The target is the arginine repressor from Actinomycetaceae.

Target sequence: MTAQERVQPATRAARHVLIAKILGERAVHSQGELRAHVLKEGFSVTQATLSRDLDELNAVKVRDSDGNQVYRIPDETELYNAAMGARAQLERWCPEVLVSAQRAENQLVLRTPPGAAHILAGGIDKAMLGGVLGCVAGDDTVLVVAESAERAETLREELLRLA

Starting minibinder sequence: HRSEEERERRRRRRAQIFREFAEELRRQFPDASEAEIFGGGYSLDELFAMYQAFVEQWEAENQ

Predicted complex (target, then binder):
Amino acid sequence: MTAQERVQPATRAARHVLIAKILGERAVHSQGELRAHVLKEGFSVTQATLSRDLDELNAVKVRDSDGNQVYRIPDETELYNAAMGARAQLERWCPEVLVSAQRAENQLVLRTPPGAAHILAGGIDKAMLGGVLGCVAGDDTVLVVAESAERAETLREELLRLA
Amino acid sequence: HRSEEERERRRRRRAQIFREFAEELRRQFPDASEAEIFGGGYSLDELFAMYQAFVEQWEAENQ
């Protein structure tokens, strides 16, 4: 008895494996192009699902030597190195620009000279610090949101130790 | 063991030097926003090298 072949619903794991394979084998310049390749392999996905898949895979768009943008998925070693690089940037810049760090609840308010908030926020966002949900930069202020008041306090101490 | 007052004075002094660096960059690029200069226009390595050069010049001029 032969079951009729049909397009299978893509599980998250199966889609991720396929996306990683496609991006590793060829230059993909847009999500529309990626969706076409995924469909050709028998998976039907919406553009919204694909966008979420790329976010979950930490996919980035990079420029090649000709200026064309292509999608790429960093491996675990590359992700670790990028986070360590961002932490090294925080270690380098905090002594130069961090004026103060004050906590309110699970929030941390960092003060800097005008312009420097962008530098610290970029480092914090990219460093993948455990227990940090994200941050927002103004001109001279960075608001960091942590998972808990305890984590905000330990982060405050960590940043001031660097400064 | 340095006092917290000494550490805070050091941070304020360093922040003032950065402030002067930032003003110099704004004078050089009067049409650029803060985000264009500090939020992605230069890599952090480039920006730090520029800052270090500024600090060396600043310290020589303010001895």
């Amino acid at each position: 008895m032969t079951a009729q072949e049909r397009v299978q619903p893509a599980t998250r794991a199966a889609r991720h494996v396929l996306i990683a394979k496609i991006l590793g084998e060829r230059a993909v310049h847009s999500q529309g192009e990626l969706r076409a390749h995924v469909l050709k392999e028998g998976f039907s996905v919406t553009q919204a699902t694909l966008s979420r898949d790329l976010d979950e895979l930490n996919a980035v768009k990079v420029r090649d030597s000709d200026g064309n943008q292509v999608y790429r998925i960093p491996d675990e070693t590359e992700l670790y190195n990028a986070a360590m690089g961002a932490r090294a940037q925080l270690e380098r810049w905090c002594p130069e620009v961090l004026v103060s760090a004050q906590r309110a609840e699970n929030q941390l308010v960092l003060r800097t000279p005008p312009g420097a908030a962008h530098i610290l926020a970029g480092g914090i966002d990219k460093a993948m610090l455990g227990g940090v949900l994200g941050c927002v930069a103004g001109d001279d202020t960075v608001l960091v949101v942590a998972e808990s008041a305890e984590r905000a306090e330990t982060l405050r101490e960590e940043l001031l130790r660097l400064a | 063991h340095r006092s917290e007052e000494e550490r805070e004075r050091r941070r304020r002094r360093r922040a003032q030097i950065f402030r002067e660096f930032a003003e110099e960059l704004r004078r050089q690029f009067p049409d650029a926003s803060e985000a264009e200069i500090f939020g992605g226009g230069y890599s952090l390595d480039e920006l730090f090298a520029m800052y270090q050069a500024f600090v060396e010049q600043w310290e020589a001029e303010n001895q």

All structures and binding effects described here are computed predictions, and none has been measured.

If you make F48E in this binder, predicted binding to the target goes down. The binder's F48, on helix 3, lies against target R92 and W93. Glutamate still touches both and adds a salt bridge to R92, but the neighbouring binder residue L47 loses contact with W93. The ion pair apparently cannot replace an aromatic ring beside the target's tryptophan. The starting design remains the running best.

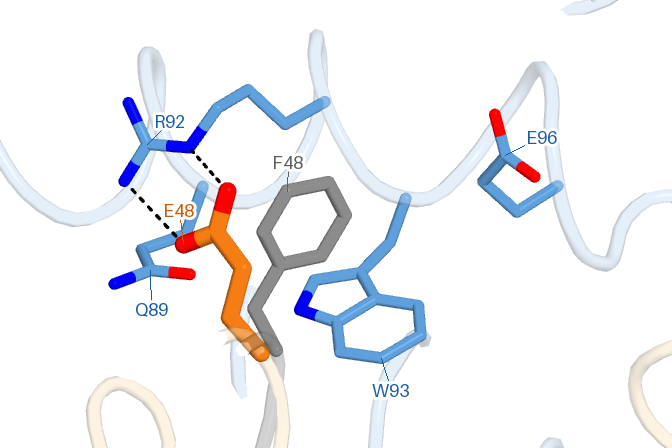
F48E, with the old side chain in gray, the new one in orange and target residues Q89, R92, W93 and E96 in blue. Here and below, any dashes link polar atoms that lie close in one sampled model; only those that persist from model to model count as bonds in the text.

Predicted affinity after F18L and F38H stands far below that of the running best. F18, on binder helix 1, normally nestles among target W93, V97, P113, A116 and I119, while F38, on helix 2, covers target G115 and H118. The variant cannot be placed reliably on the target, so its contacts are unknown. Loss of nonpolar surface is a plausible cause, though either swap could be responsible.

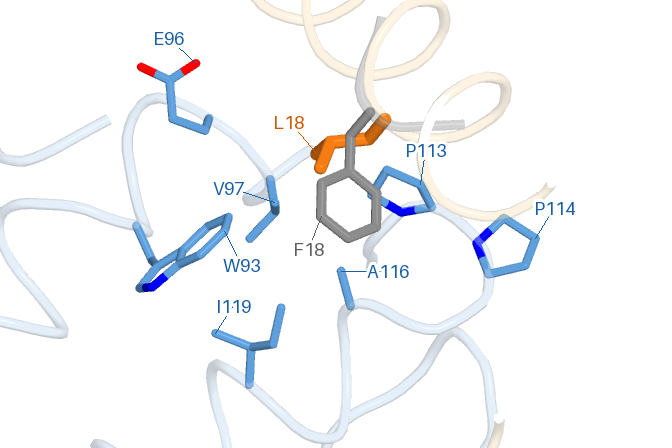
F18L, with the variant laid onto the earlier design's pose, near target W93, V97, P113, A116 and I119.

With L44Q and F48W together, the variant's modelled engagement with the target likely intensifies. Both swaps lie on helix 3. Glutamine keeps the leucine's contact with target Q89, gives up I119 and a backbone hydrogen bond with R92, and forms a hydrogen bond to W93. Tryptophan retains target R92 and W93 and extends to E96. Elsewhere, binder F38 picks up target I119, and binder E34 settles against target D139. A broader ring and a polar partner for W93 may both help, but their contributions cannot be separated. This variant becomes the running best.

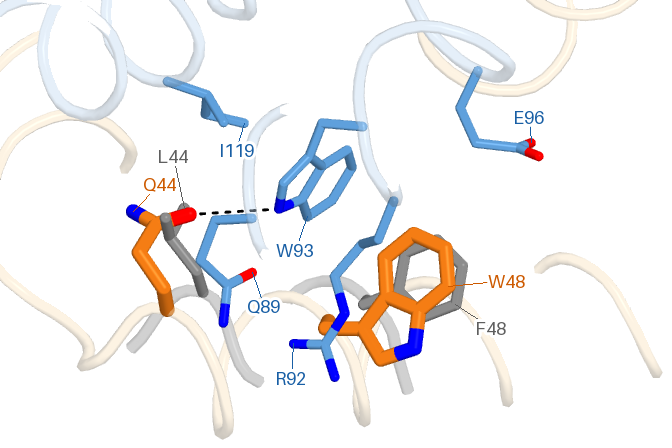
L44Q and F48W beside target Q89, R92, W93, E96 and I119.

Variant R11I is predicted to behave as a binder roughly equivalent to the running best. On helix 1, the arginine touches target V99 and A163 and donates a hydrogen bond to the V99 backbone. Isoleucine keeps only the packing against V99, while binder F18 gains target G115 and binder R19 leaves target P113. The arginine's hydrogen bond seems dispensable, but the swap is not carried forward.

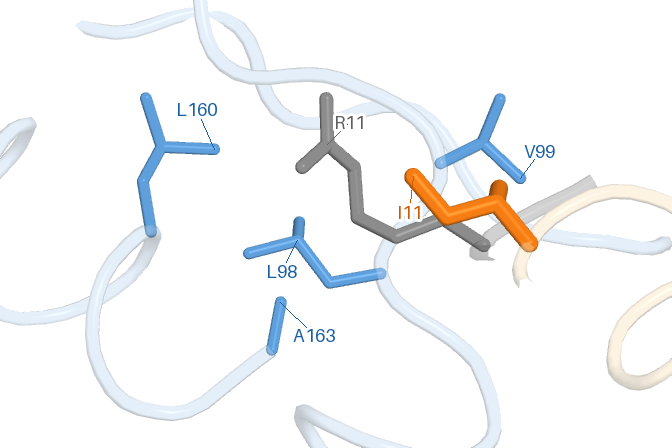
R11I beside target L98, V99, L160 and A163.

According to the structural model, L47K decreases binding to the target. The leucine on helix 3 spans target W93 and I119, whereas lysine reaches only I119. Binder F38 also loses I119, and binder E34 goes from packing against target D139 to simply having that like charge nearby. A charged side chain probably suits this nonpolar patch poorly, and L47 stays.

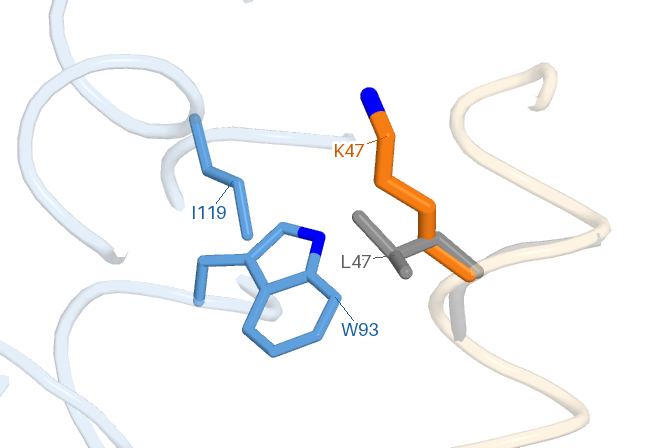
L47K beside target W93 and I119.

If you make F18L and G40Q in the running best, predicted binding goes down sharply, and no dependable bound arrangement emerges. Binder G40 sits in a loop without lasting target contact, although replacing a glycine can restrict the way a loop turns. F18L has now appeared in two severely weakened predictions, which suggests, without isolating the effect, that leucine cannot fill the space between target W93 and P113. Neither swap is kept.

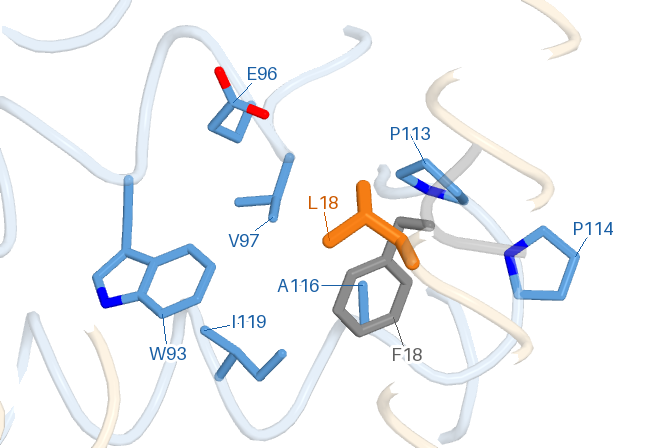
F18L among target W93, V97, P113, A116 and I119.

Computed affinity after R11H and R14W stands far below that of the running best. On helix 1, R11 meets target V99 and A163, and R14 forms a salt bridge with target E96. The variant's position on the target is too uncertain to assign new contacts. Since position 11 accepts isoleucine, suspicion falls more on the bulky, uncharged tryptophan at 14, though histidine may contribute.

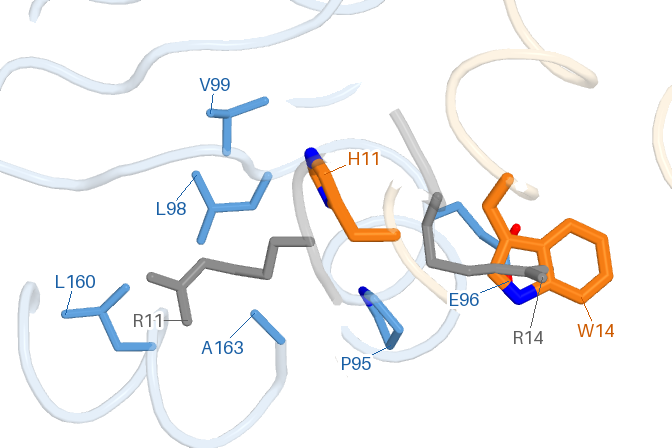
R11H and R14W near target P95, E96, V99 and A163.

The E34N variant's predicted engagement with the target likely intensifies. The glutamate on helix 2 rests against target G115 and D139, bringing two acidic groups together. Asparagine preserves both contacts and adds a hydrogen bond to D139. The benefit probably comes from exchanging a repelling charge for an amide that can donate to the target's carboxylate. E34N joins the running best.

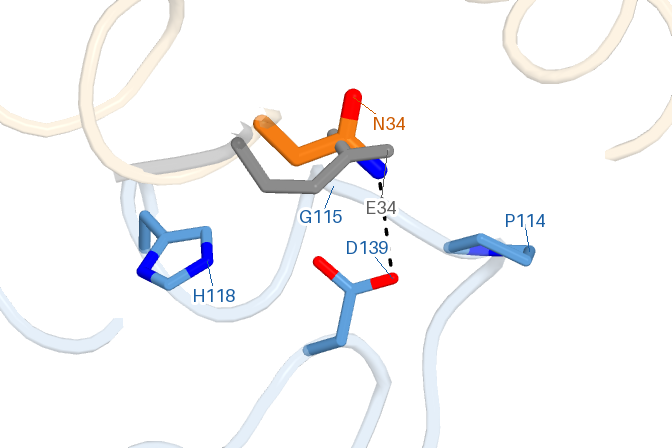
E34N beside target P114, G115, H118 and D139.

The variant with R11T and Q44D behaves, in the prediction, as an improved binder. Threonine touches target V99, without the arginine's backbone hydrogen bond or its contact with A163. Binder Q44, which in the running best now contacts only target Q89, gives way to an aspartate that keeps Q89, forms a salt bridge with R92 and accepts a hydrogen bond from W93. These polar interactions offer the readier explanation, though the swaps are not tested apart. Both enter the running best.

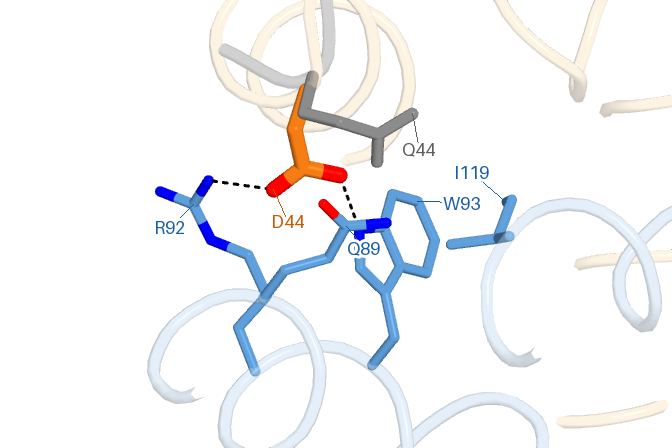
Q44D beside target Q89, R92, W93 and I119.

In the structural model, F18Y decreases binding to the target. Tyrosine retains the phenylalanine's contacts with target W93, V97, P113, A116 and I119 but loses G115, and binder F38 parts from target H118. The added hydroxyl finds no hydrogen bond with the target, so the cost of burying it in a largely nonpolar pocket may go unpaid. F18 stays.

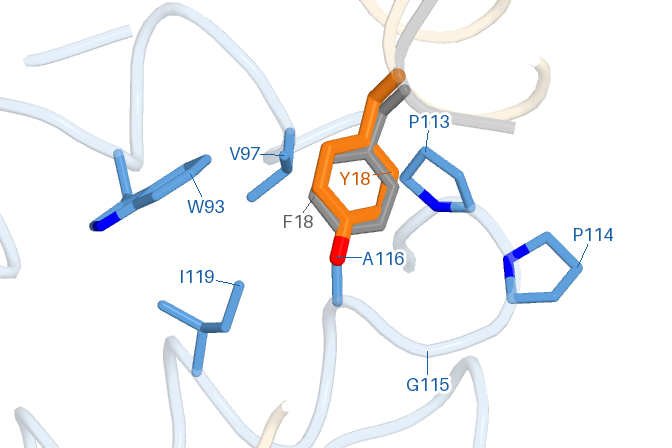
F18Y among target W93, V97, P113, G115, A116 and I119.

If you make A22Y and L47I together, binding is expected to go down. On helix 1, A22 only grazes target P114, whereas tyrosine lies against P114 and G115. Binder R7 and R10 also reach target A163, and binder T11 reaches target L98. However, isoleucine at 47 holds target W93 without I119, and binder N34 loses target G115. The added peripheral contacts may be worth less than the packing surrendered, and both swaps are dropped.

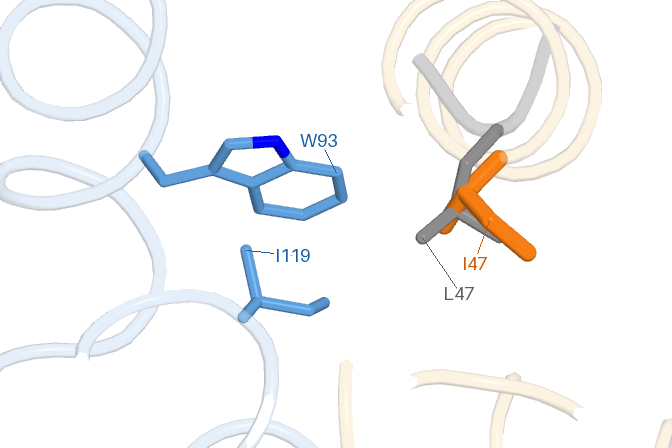
L47I beside target W93 and I119.

Modelled affinity after R14I and D45S stands below that of the running best. Isoleucine still touches target E96 but cannot pair with its charge as arginine does. On helix 3, serine gives up the aspartate's salt bridge to target R92 and makes no lasting contact in its place. Each swap removes an ion pair, suggesting that at least one of these pairs matters.

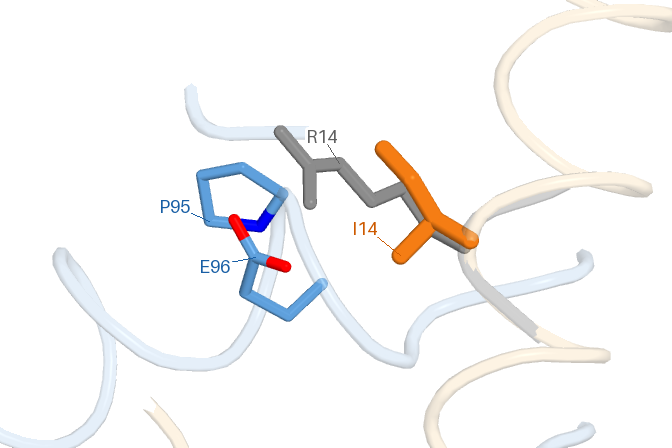
R14I beside target P95 and E96.

With A22I and A35E, the variant's computed engagement with the target likely fades a great deal. Isoleucine, like alanine, merely brushes target P114, and glutamate at 35, on helix 2, keeps the contact with target H118. These local contacts do not explain the result. Farther away, binder L47 loses both target W93 and I119, hinting that the larger side chains disturb how the helices sit.

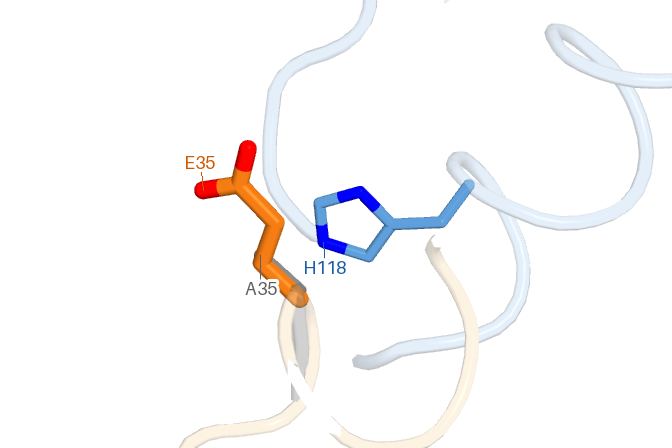
A35E beside target H118.

The variant with F38E and D44N is predicted to behave as a severely compromised binder. Glutamate at 38 retains target H118 but loses the ring's contacts with G115 and I119, and binder N34 no longer lies against target D139. Asparagine at 44 hydrogen-bonds to target Q89 and W93 but forfeits the salt bridge to R92. Lost packing and lost charge pairing may both contribute.

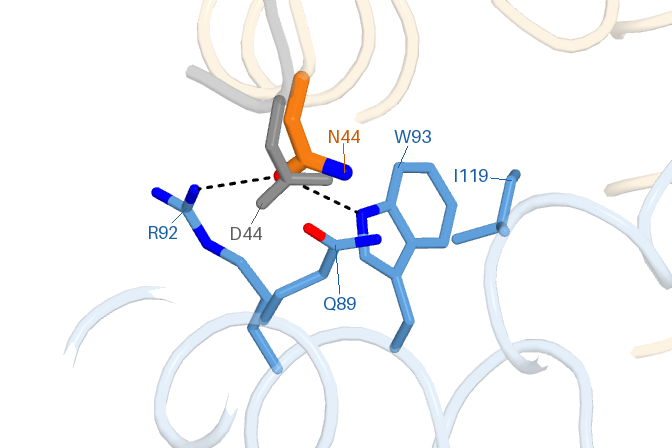
D44N beside target Q89, R92, W93 and I119.

According to the structural model, F18W with F38Q greatly decreases binding to the target. Tryptophan keeps the phenylalanine's partners and adds a hydrogen bond to the backbone of target P114. Glutamine at 38 retains target G115 and H118 and gains a backbone hydrogen bond with H118, but loses I119. Binder A15 also leaves target P113, and binder N34 loses its packing against target G115 and D139. The larger ring may push its neighbours away, or glutamine may cover the surface poorly. The new hydrogen bonds evidently do not compensate.

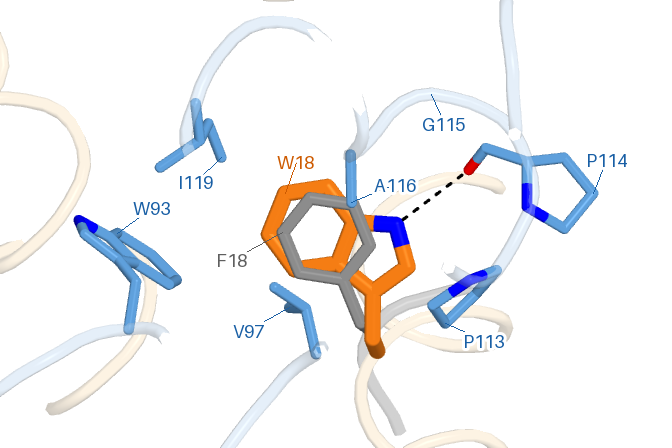
F18W among target W93, V97, P113, P114, G115, A116 and I119.

If you make W48F and V55A in the running best, predicted binding goes down steeply. The first swap restores the starting residue in place of a tryptophan that spans target R92, W93 and E96. V55, farther along binder helix 3, has no persistent target contact but might support the binder's fold. With no trustworthy placement of the variant, contacts cannot show which swap is responsible.

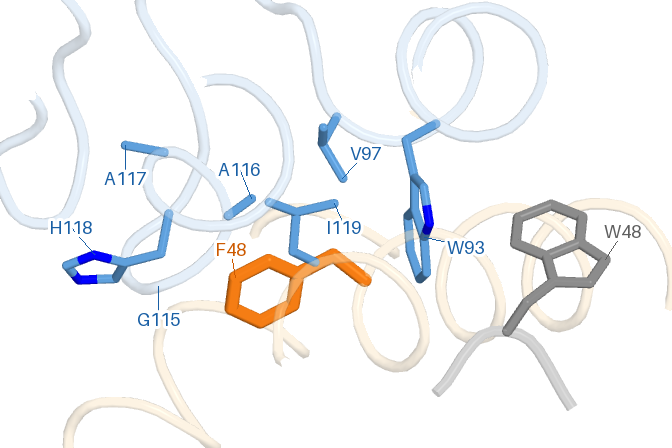
W48F, with the variant laid onto the earlier design's pose, shown with target W93, V97, G115, A116, H118 and I119.

Expected affinity after R14K and L47F stands below that of the running best. Lysine preserves the arginine's contact and salt bridge with target E96. Phenylalanine at 47, although larger than leucine, only skims target W93 and loses I119. The contacts point to a poor fit at 47, though a cost from lysine cannot be excluded.

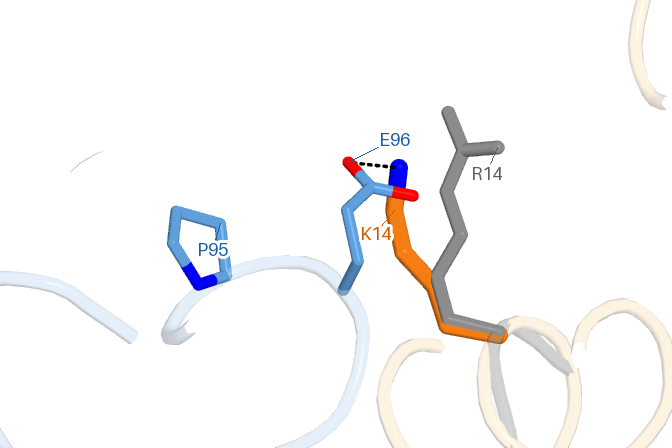
R14K beside target P95 and E96.

With F18Q and F38Y, the variant's predicted engagement with the target likely fades drastically. Glutamine replaces the ring lodged among target W93, V97, P113 and their neighbours, while tyrosine adds a hydroxyl to the ring covering target G115, H118 and I119. No reliable complex is predicted. A polar amide probably suits the pocket around position 18 poorly, but the tyrosine's share is unknown.

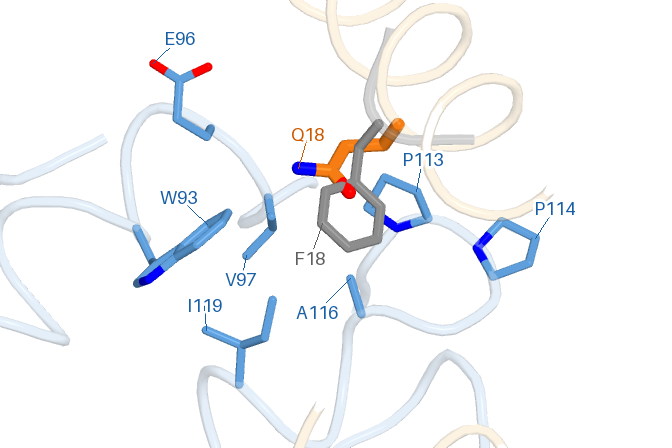
F18Q among target W93, V97, P113, A116 and I119.

The best design overall carries R11T, E34N, L44D (by way of glutamine) and F48W. It is predicted to bind far better than the starting design, and its interface is modelled with confidence.

Final sequence: HRSEEERERRTRRRAQIFREFAEELRRQFPDASNAEIFGGGYSDDELWAMYQAFVEQWEAENQ

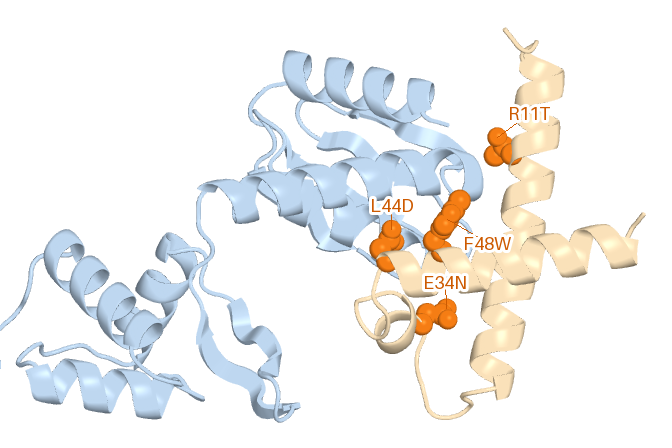
The whole final complex, with the target in pale blue, the binder in pale orange and the side chains that differ from the start as orange spheres.

The predictions favor a binder that fits closely over the target's nonpolar surface around W93, V97, P113 and I119. Phenylalanine at binder position 18 occupies the centre, with phenylalanine at 38 over target G115, H118 and I119, and leucine at 47 bridging target W93 and I119. Position 48 suits a broad aromatic ring, tryptophan in the best design, while the unchanged binder Y51 also lies against target W93 and hydrogen-bonds to E96.

Around this core, the predictions favor complementary polar groups: a positive side chain at binder position 14 for target E96, aspartates at 44 and 45 for target R92, and a neutral hydrogen bond donor at 34 for target D139. Binder position 11 is more permissive, accepting arginine, isoleucine or threonine beside target V99.

Single swaps argue against an acid at binder position 34 or 48, lysine at 47 and an added hydroxyl at 18. Paired swaps warn, less directly, against resizing 18, making 38 polar, reshaping 47, enlarging 22 and 35 together, or removing the salt bridges. An extra hydrogen bond or ion pair is not expected to help when it costs the central packing.